Design review: a helical minibinder against a DUF309 domain-containing protein

The most distinctive residue of this site is an arginine on a helix of the target, a positive charge that shares one acidic binder partner with a tryptophan and two glutamines. The target is a bacterial DUF309 domain-containing protein, and the binder is a 93-residue helical minibinder. Every structure and every verdict below is computed; nothing has been measured in a lab.

Target sequence: MPYKGIFSPSHEQIAAACLKPLHPEAERGLRLYNQAKYFQAHEALENAWHAEQEPDRRLYQGILQAGIAFMHARNGYANGVFSMYARCRRWLAPWPDHCRTIDLGKLKSDLRVLVDSVTTLGPNHIQELDPNLFTKISRV

Starting binder sequence: MKKEEVVELLKEVKEKLEELVEGKVTFSEAYKLVVKVKNKVKNEKSKAAKQALNVVLTIKAAVRDAEEEGDNNYEWIEKGIKAAEKLIKKIKS

Structure prediction before any mutation:
């Protein structure tokens, strides 16, 4: 039976993908992300996604969706935070903590802390989120 | 953009997603409409348009992911329909 396009890259494919440089649009996307310009960051990372092949492009898909989760939190859309987290964590899970100079481990942790805070506060209190939860993506 | 325009755009998205779940349109056709609506609201300043952008971006991700996974996983599409319905009601209230 032909298999449908489930994202399940080998360890070798992931290791090879992580040694490559970031696409220039992904570099721009990370700079925009770190300015809290999450919508513009998503557009730039999506351009990088279009320009690269599987499995490499899934890295950008995960990061852009993480950025949208932070955007939703800033904008008070709690259900959007939960939806985007559930989606992006699946795209990010196969990638190691360091990939293409990105500290993905920190990104995954920061995103988890954000989602836990939204959960603890409840959707009606999302305006009470600690602004320090809106962290930057680190490079290594 | 006026509230009535935002409501009509959200209805277009909701109806297209319903057609997608019913198998009447492809993921690509649904995605194209969702992107069109995103582009109409992305620079709008009104509260309603900003709320619509949030909902539409989540829907865009859901449609893209469902097509890429190759499965008929409509769970997130159906949640998108409900999110659009809730926002329509909120804008009208």
């Amino acid at each position: 039976m032909p298999y449908k396009g489930i994202f399940s890259p080998s360890h070798e494919q992931i290791a090879a993908a992580c040694l490559k440089p970031l696409h220039p649009e992904a570099e721009r996307g990370l700079r925009l992300y770190n300015q809290a310009k999450y919508f513009q960051a998503h557009e730039a990372l999506e351009n990088a996604w279009h320009a690269e092949q599987e499995p490499d492009r899934r890295l950008y898909q995960g990061i852009l969706q993480a950025g949208i989760a932070f955007m939703h939190a800033r904008n008070g859309y709690a259900n959007g935070v939960f939806s985007m987290y559930a989606r992006c964590r699946r795209w990010l899970a196969p990638w190691p903590d360091h990939c293409r100079t990105i500290d993905l481990g920190k990104l995954k942790s920061d995103l988890r802390v954000l989602v836990d805070s939204v959960t603890t506060l409840g959707p009606n209190h999302i305006q009470e989120l600690d602004p320090n939860l809106f962290t930057k993506i680190s490079r290594v | 953009m006026k509230k009535e325009e935002v409501v009509e755009l959200l209805k277009e998205v909701k109806e297209k997603l319903e057609e997608l779940v019913e198998g009447k349109v492809t993921f690509s056709e649904a995605y194209k409409l969702v992107v069109k609506v995103k582009n109409k609201v992305k620079n709008e300043k009104s509260k309603a348009a900003k709320q619509a952008l949030n909902v539409v971006l989540t829907i865009k991700a859901a449609v893209r992911d469902a097509e890429e996974e190759g499965d008929n996983n409509y769970e997130w599409i159906e949640k998108g329909i409900k999110a659009a319905e809730k926002l329509i009601k909120k804008i009208k209230s």

That arginine is R87 of the target, and its acidic partner is D65 of the binder. Most of the starting interface comes from the binder's helix 3. Its L53 and L57 lie against target F39, its N54 and T58 reach target N75 and H72, and its acids E68 and E69 pair with target R58 and R90. Helix 2 adds K42, which pairs with target E43, and helix 4 adds W76, which covers target S83, A86 and R87. The starting design is the first incumbent.

The first variant changes D to Q at position 65 and E to Q at position 68, both on helix 3. It is predicted to weaken binding greatly, and the incumbent stays. In the incumbent, D65 forms a salt bridge with target R87 and hydrogen bonds with Q61, Q65 and W91, while E68 forms a salt bridge with target R58. The variant has no reliable predicted placement, so its new contacts cannot be read. A likely reason is that glutamine is polar but uncharged, leaving two target arginines without their acidic partners.

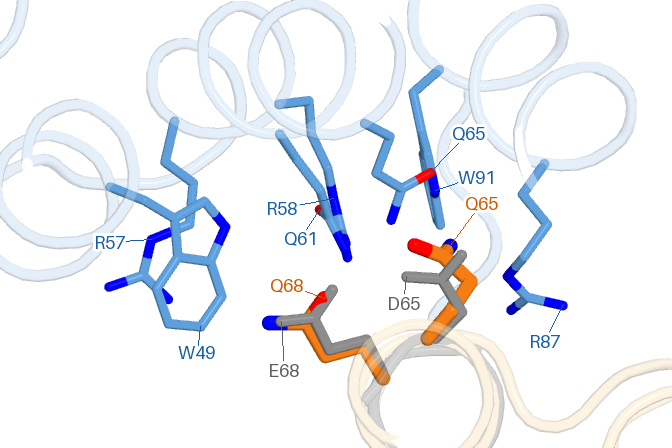
D to Q at position 65 and E to Q at position 68, laid onto the earlier design's pose, with the old side chains gray, the new ones orange and target residues including R58, R87 and W91 blue. Only one of the repeated predictions is pictured each time, with dashes for its possible hydrogen bonds; the text follows the consensus of the predictions, so the two can differ.

The next variant changes D to T at position 71, in the loop after helix 3. It is predicted to strengthen binding, and it becomes the incumbent. D71 makes only slight contact with target K4, and T71 makes no lasting contact at all. The contacts do not explain the gain.

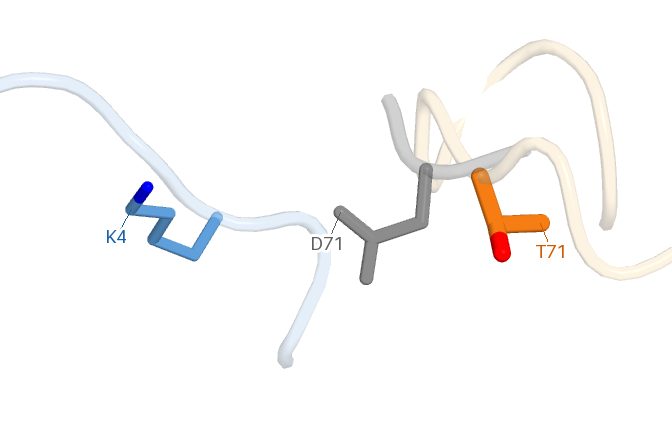
D to T at position 71, shown with target K4.

Then comes A to S at position 61, on helix 3. Predicted binding is about the same, so the incumbent stays without this change. A61 rests against target M84, and S61 does too. One small side chain replaces another, which probably explains why so little moves.

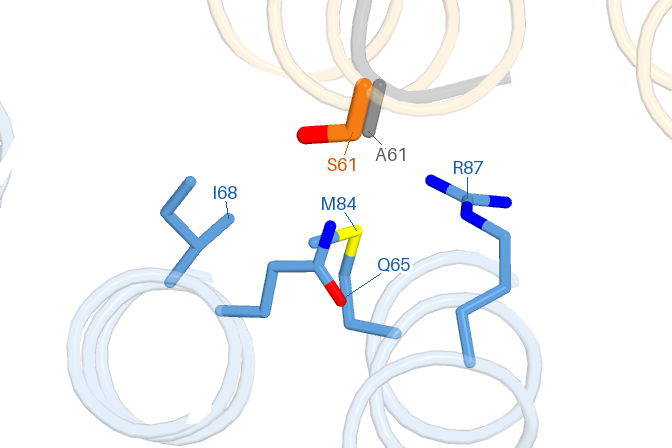
A to S at position 61, shown with target Q65, I68, M84 and R87.

Another variant changes E to K at position 69, near the end of helix 3. It is predicted to weaken binding by a wide margin, and the incumbent is kept. E69 sits against target G5 and R90 and forms a salt bridge with R90. With lysine there, the model finds no dependable arrangement of the complex. The likely problem is charge: a positive side chain now faces a positive arginine.

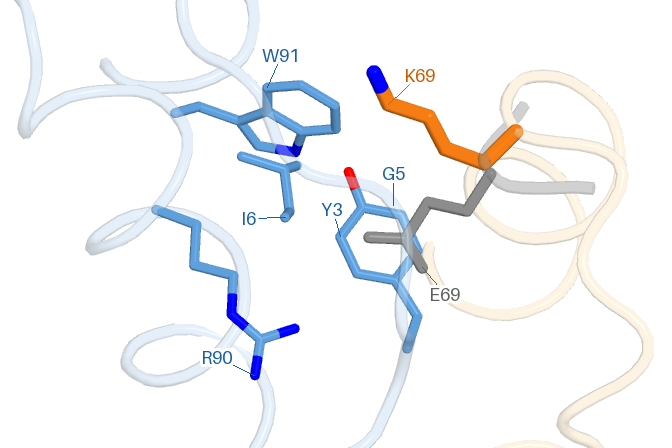
E to K at position 69, shown with target residues including Y3, G5, R90 and W91.

Two changes come together next on helix 3: N to H at position 54 and T to Y at position 58. The pair is predicted to weaken binding severely, and the incumbent stands. N54 hydrogen-bonds to target N75 and touches H72 and Y77, while T58 hydrogen-bonds to H72. No trustworthy pose replaces these contacts. Both new side chains are larger and carry rings, so crowding is a plausible cause, though the pair does not show which change matters more.

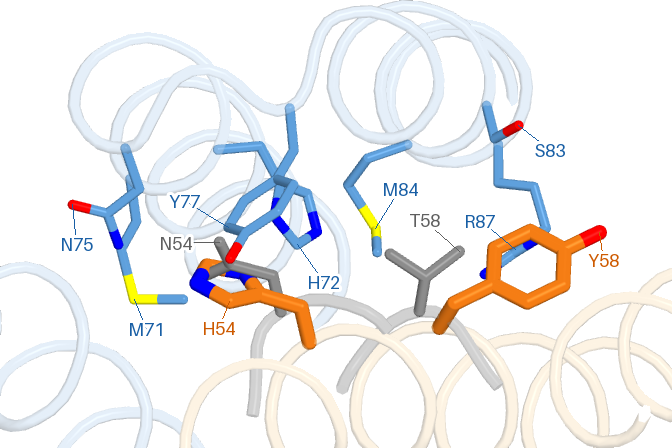
N to H at position 54 and T to Y at position 58, shown with target residues including H72, N75, Y77 and M84.

The following variant changes K to R at position 42, on helix 2, and A to K at position 61. It is predicted to weaken binding greatly and is not carried forward. K42 lies along target F39 and forms a salt bridge with E43; A61 touches M84. The predicted pose of the variant is too uncertain to give new contacts. Arginine keeps the positive charge at 42, so the long, charged lysine placed opposite hydrophobic M84 is one suspect, but the two changes are not separated.

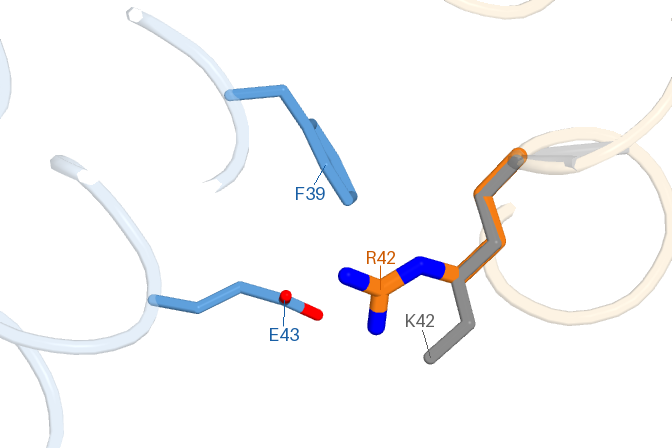
K to R at position 42, laid onto the earlier design's pose, with target F39 and E43.

A further variant changes A to L at position 62, on helix 3, and N to D at position 73, in the loop. It is predicted to strengthen binding, and both changes join the incumbent. A62 only grazes target R87, whereas L62 lies firmly against it. Position 73 has no lasting target contact before or after. Elsewhere, L57 now reaches target H42 and E69 adds a salt bridge with R87. The larger nonpolar side chain at 62 may help by covering more of the target, but the share of each change is unknown.

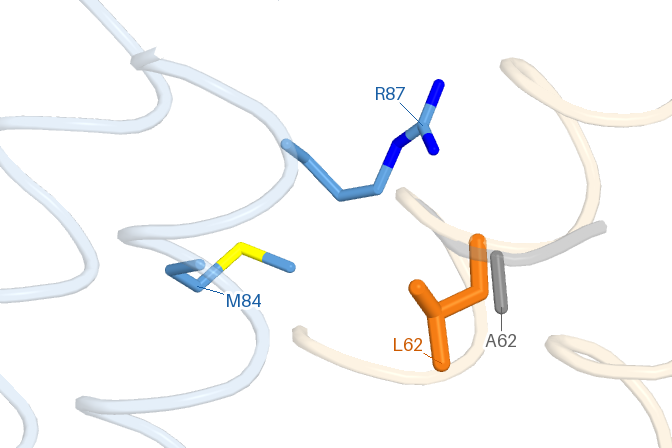
A to L at position 62, shown with target M84 and R87.

Next, K becomes M at position 42 and K becomes Y at position 60. This variant is predicted to weaken binding heavily, and the incumbent remains. K42 pairs with target E43 and K60 with target E46. The model does not settle on a pose once both are replaced. The probable cause is the loss of two positive charges opposite two target glutamates.

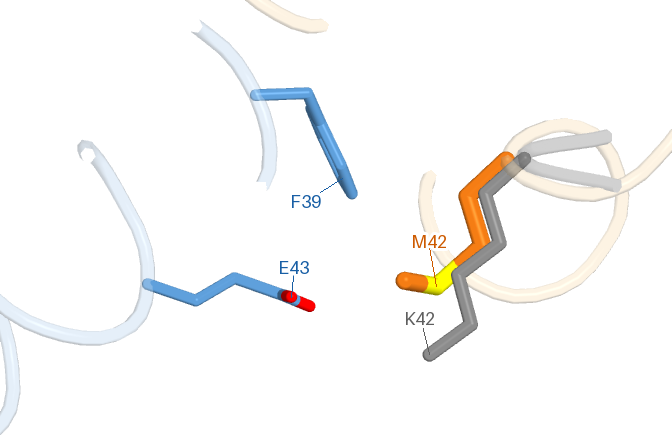
K to M at position 42, shown with target F39 and E43.

Two helix 3 positions change in the variant that follows: T to N at position 58 and E to Y at position 69. It is predicted to weaken binding by a large amount, so neither change is kept. T58 hydrogen-bonds to target H72 and touches M84, while E69 bridges R87 and R90 and lies against W91. The variant's placement is unclear. Tyrosine offers no negative charge to the two arginines, a likely part of the loss; the effect of N58 cannot be told apart.

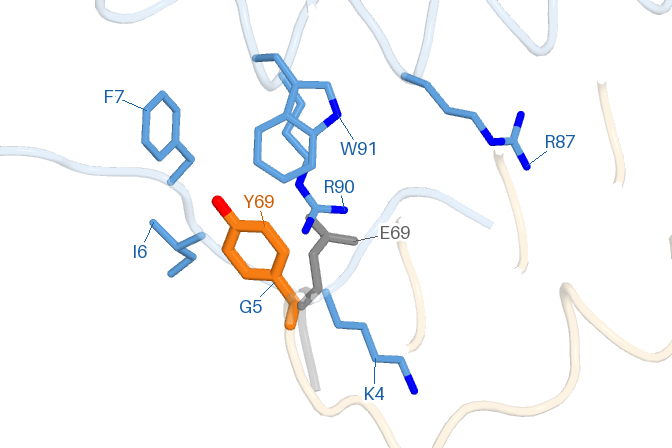
E to Y at position 69, shown with target residues including G5, R87, R90 and W91.

Another pair is R to L at position 64, on helix 3, and W to Q at position 76, on helix 4. Predicted binding is much weaker, and the incumbent holds. L64 still rests against target W49, as R64 does. W76 covers target S83, A86 and R87, but Q76 keeps only a faint contact with R87. L57 also loses H42, while K60 gains a hydrogen bond to it, and binder E68 comes close to target E54, which has the same charge. The lost aromatic surface at 76 is a reasonable explanation, though the change at 64 may contribute.

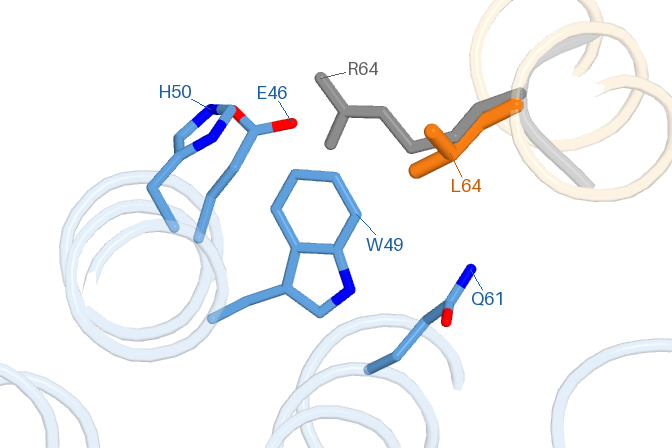
R to L at position 64, shown with target E46, W49, H50 and Q61.

The next variant changes T to Q at position 58 and N to G at position 72, in the loop. It is predicted to weaken binding strongly, and the incumbent is unchanged. Q58 gives up the hydrogen bond to target H72 but gains others to Y77, N79 and S83. Position 72 has no lasting contact in either form. Meanwhile W76 loses S83 and A86, and L57 loses H42, although K60 gains a hydrogen bond to H42. The longer glutamine may disturb its neighbors, so that more hydrogen bonds at 58 do not mean a better predicted interface.

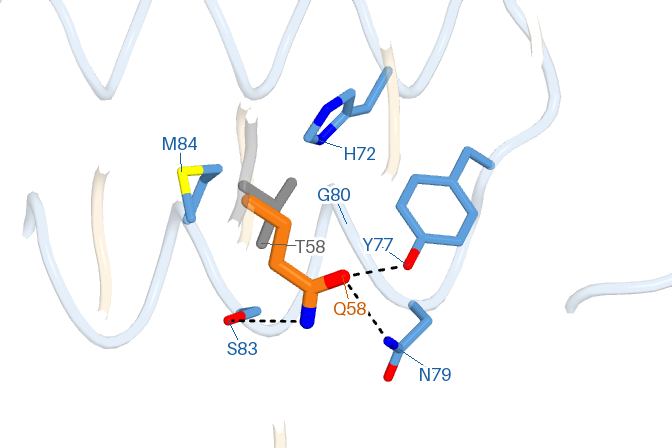
T to Q at position 58, shown with target residues including H72, Y77, N79, S83 and M84.

Two changes follow on helix 3: N to D at position 54 and A to S at position 61. Together they are predicted to strengthen binding, and both are carried forward. N54 hydrogen-bonds to target N75; D54 does so too and adds a hydrogen bond to H72. S61 keeps its contact with M84 and gains a hydrogen bond to Q65, while L62 now also reaches M84. Aspartate is close to asparagine in size but carries a charge, which may suit the polar pair H72 and N75. Serine alone made little difference in an earlier incumbent, but that does not settle its share here.

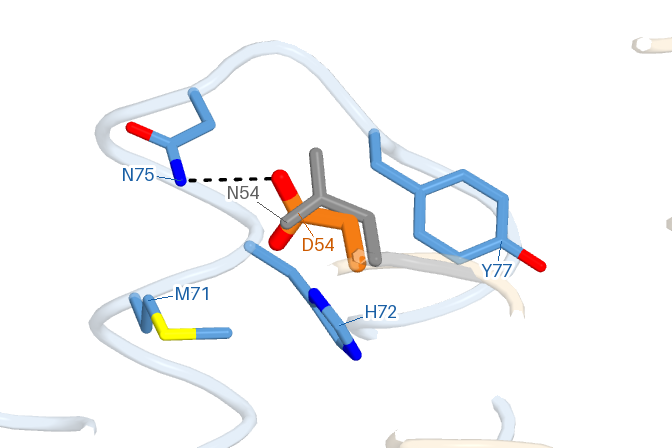
N to D at position 54, shown with target M71, H72, N75 and Y77.

The variant after that changes E to D at position 68 and E to Q at position 69. It is predicted to weaken binding greatly, and the incumbent stays. D68 retains the salt bridge with target R58 but loses W49 and the hydrogen bond to Q61. Q69 still touches R90 and W91 but has no salt bridge to R87 or R90, and L62 loses M84. The missing charge at 69 and the shorter acid at 68 are both plausible causes.

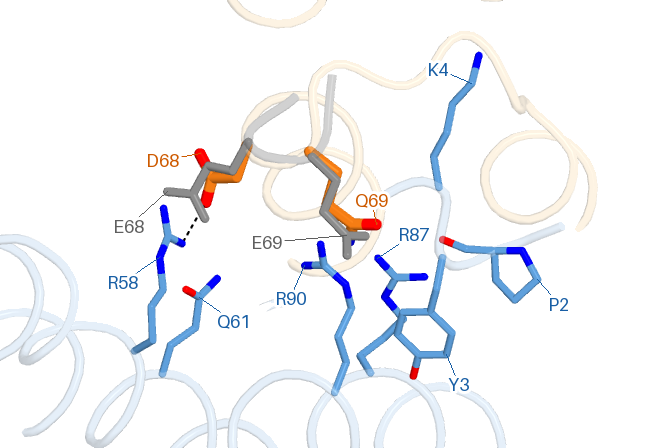
E to D at position 68 and E to Q at position 69, shown with target residues including R58, Q61, R87 and R90.

Now K changes to R at position 42 and K to Y at position 60. Binding is predicted to weaken by a wide margin, so the incumbent continues. R42 keeps both of its predecessor's contacts, with target F39 and E43. Y60 replaces the salt bridge to target E46 with a hydrogen bond. L62 gains S83, but W76 loses R87. The contacts point toward the lost positive charge at 60, without proving that R42 is harmless.

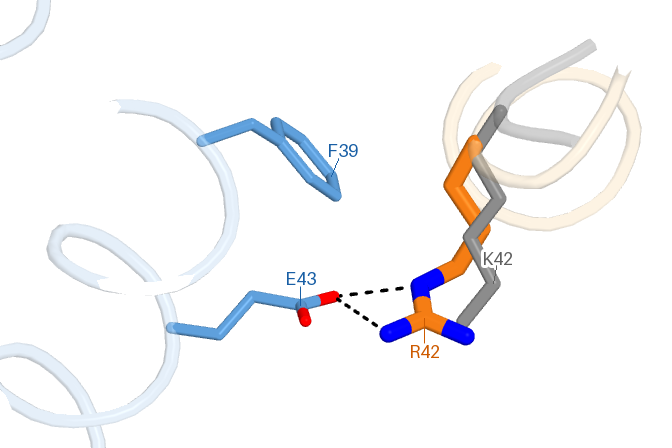
K to R at position 42, shown with target F39 and E43.

Another variant changes K to N at position 38, on helix 2, and E to A at position 69. It is predicted to weaken binding severely and is set aside. K38 has no lasting contact in the incumbent, and N38 touches target F39. A69 loses the salt bridges to R87 and R90 and the contact with W91, keeping only light touches on Y3, K4 and R90. New contacts appear from Y31 to E46 and from D73 to R87, evidently without making up the difference. Alanine's small, uncharged side chain is a likely reason.

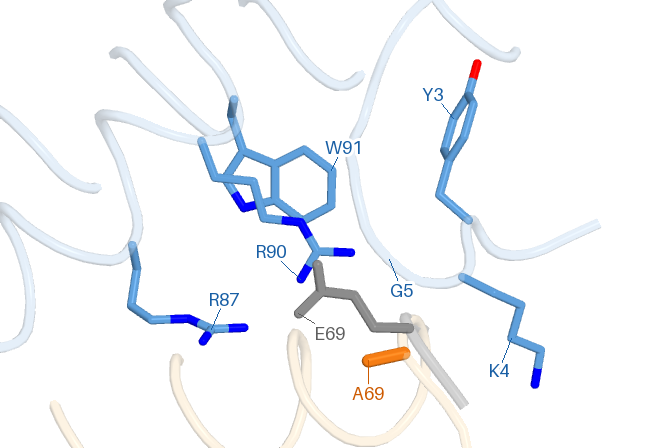
E to A at position 69, shown with target residues including Y3, K4, R87, R90 and W91.

A single change comes next, D to H at position 65. It is predicted to weaken binding greatly, and the incumbent is retained. D65 holds target R87 by a salt bridge and hydrogen-bonds to Q61, Q65 and W91. With histidine, no pose can be relied on. Histidine cannot supply the negative charge that R87 meets in the incumbent, which probably accounts for much of the loss.

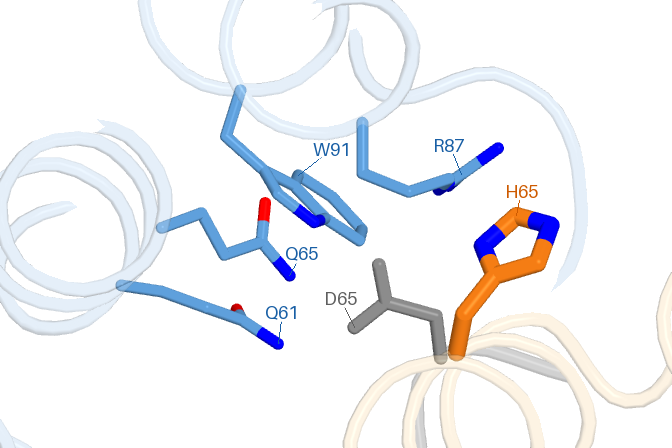
D to H at position 65, laid onto the earlier design's pose, with target Q61, Q65, R87 and W91.

The next variant changes S to D at position 61 and L to V at position 62. It is predicted to weaken binding strongly, and the incumbent stays. D61 keeps the contacts with target Q65 and M84 but brings a negative charge near E46. V62 still touches R87 but no longer reaches M84. K38 gains a salt bridge with E43, while L57 loses H42, E68 loses its hydrogen bond to Q61 and E69 loses its bridge to R87. Repulsion at 61 and the smaller side chain at 62 are both reasonable suspects.

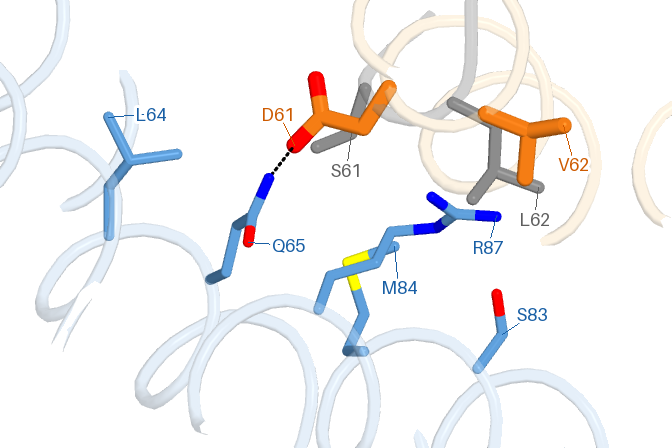
S to D at position 61 and L to V at position 62, shown with target residues including Q65, S83, M84 and R87.

The overall best is therefore the incumbent carrying D54, S61, L62, T71 and D73. It is predicted to bind much more strongly than the starting design, with a confidently modeled interface.

Final binder sequence: MKKEEVVELLKEVKEKLEELVEGKVTFSEAYKLVVKVKNKVKNEKSKAAKQALDVVLTIKSLVRDAEEEGTNDYEWIEKGIKAAEKLIKKIKS

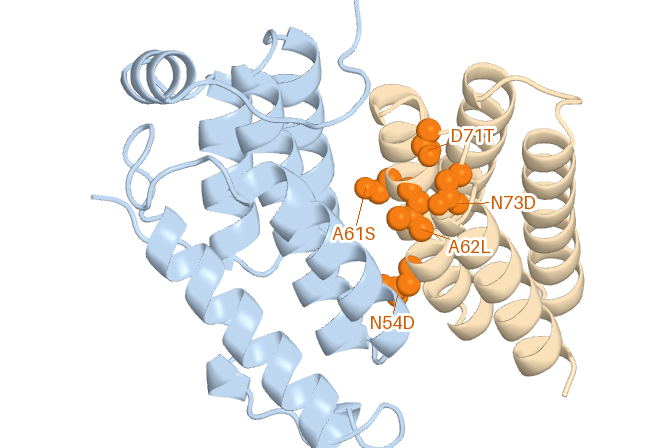
The whole final complex, with the target pale blue, the binder pale orange and the side chains that differ from the start as orange spheres.

What this target wants, as far as the predictions favor anything, is a helix whose charges answer its own. Position 65 needs an acid for R87: histidine alone fails there, and glutamine fails alongside a second change. Position 69 also favors glutamate, facing R87 and R90. Lysine alone fails, and glutamine, alanine and tyrosine fail in pairs. Glutamate is the safer choice at 68, opposite R58, though aspartate and glutamine were tried only with other changes.

Against the target's glutamates, the predictions favor lysine at 42 and 60. Tyrosine at 60 fails in two pairs, and arginine at 42, despite its matching charge, has appeared only in losing pairs.

Between these charges, side chain size seems to matter. Position 54 favors a small polar residue, with aspartate in the best design, to meet H72 and N75. Threonine remains the choice at 58, since tyrosine, asparagine and glutamine all lose, each with a partner change. Position 61 accepts alanine or serine beside M84, while lysine and aspartate there belong to losing pairs. Leucine at 62 looks better than alanine or valine, again from paired changes. Tryptophan at 76 is worth keeping for its broad cover of S83, A86 and R87, and L53 and L57 supply untested nonpolar contact with F39.

The things to avoid are removing or reversing the acids that face the arginines, placing a negative charge near E46, and counting a new hydrogen bond as a gain when neighboring contacts disappear. The loop changes at 71 and 73 belong to the best design, but their contacts offer no rule to copy.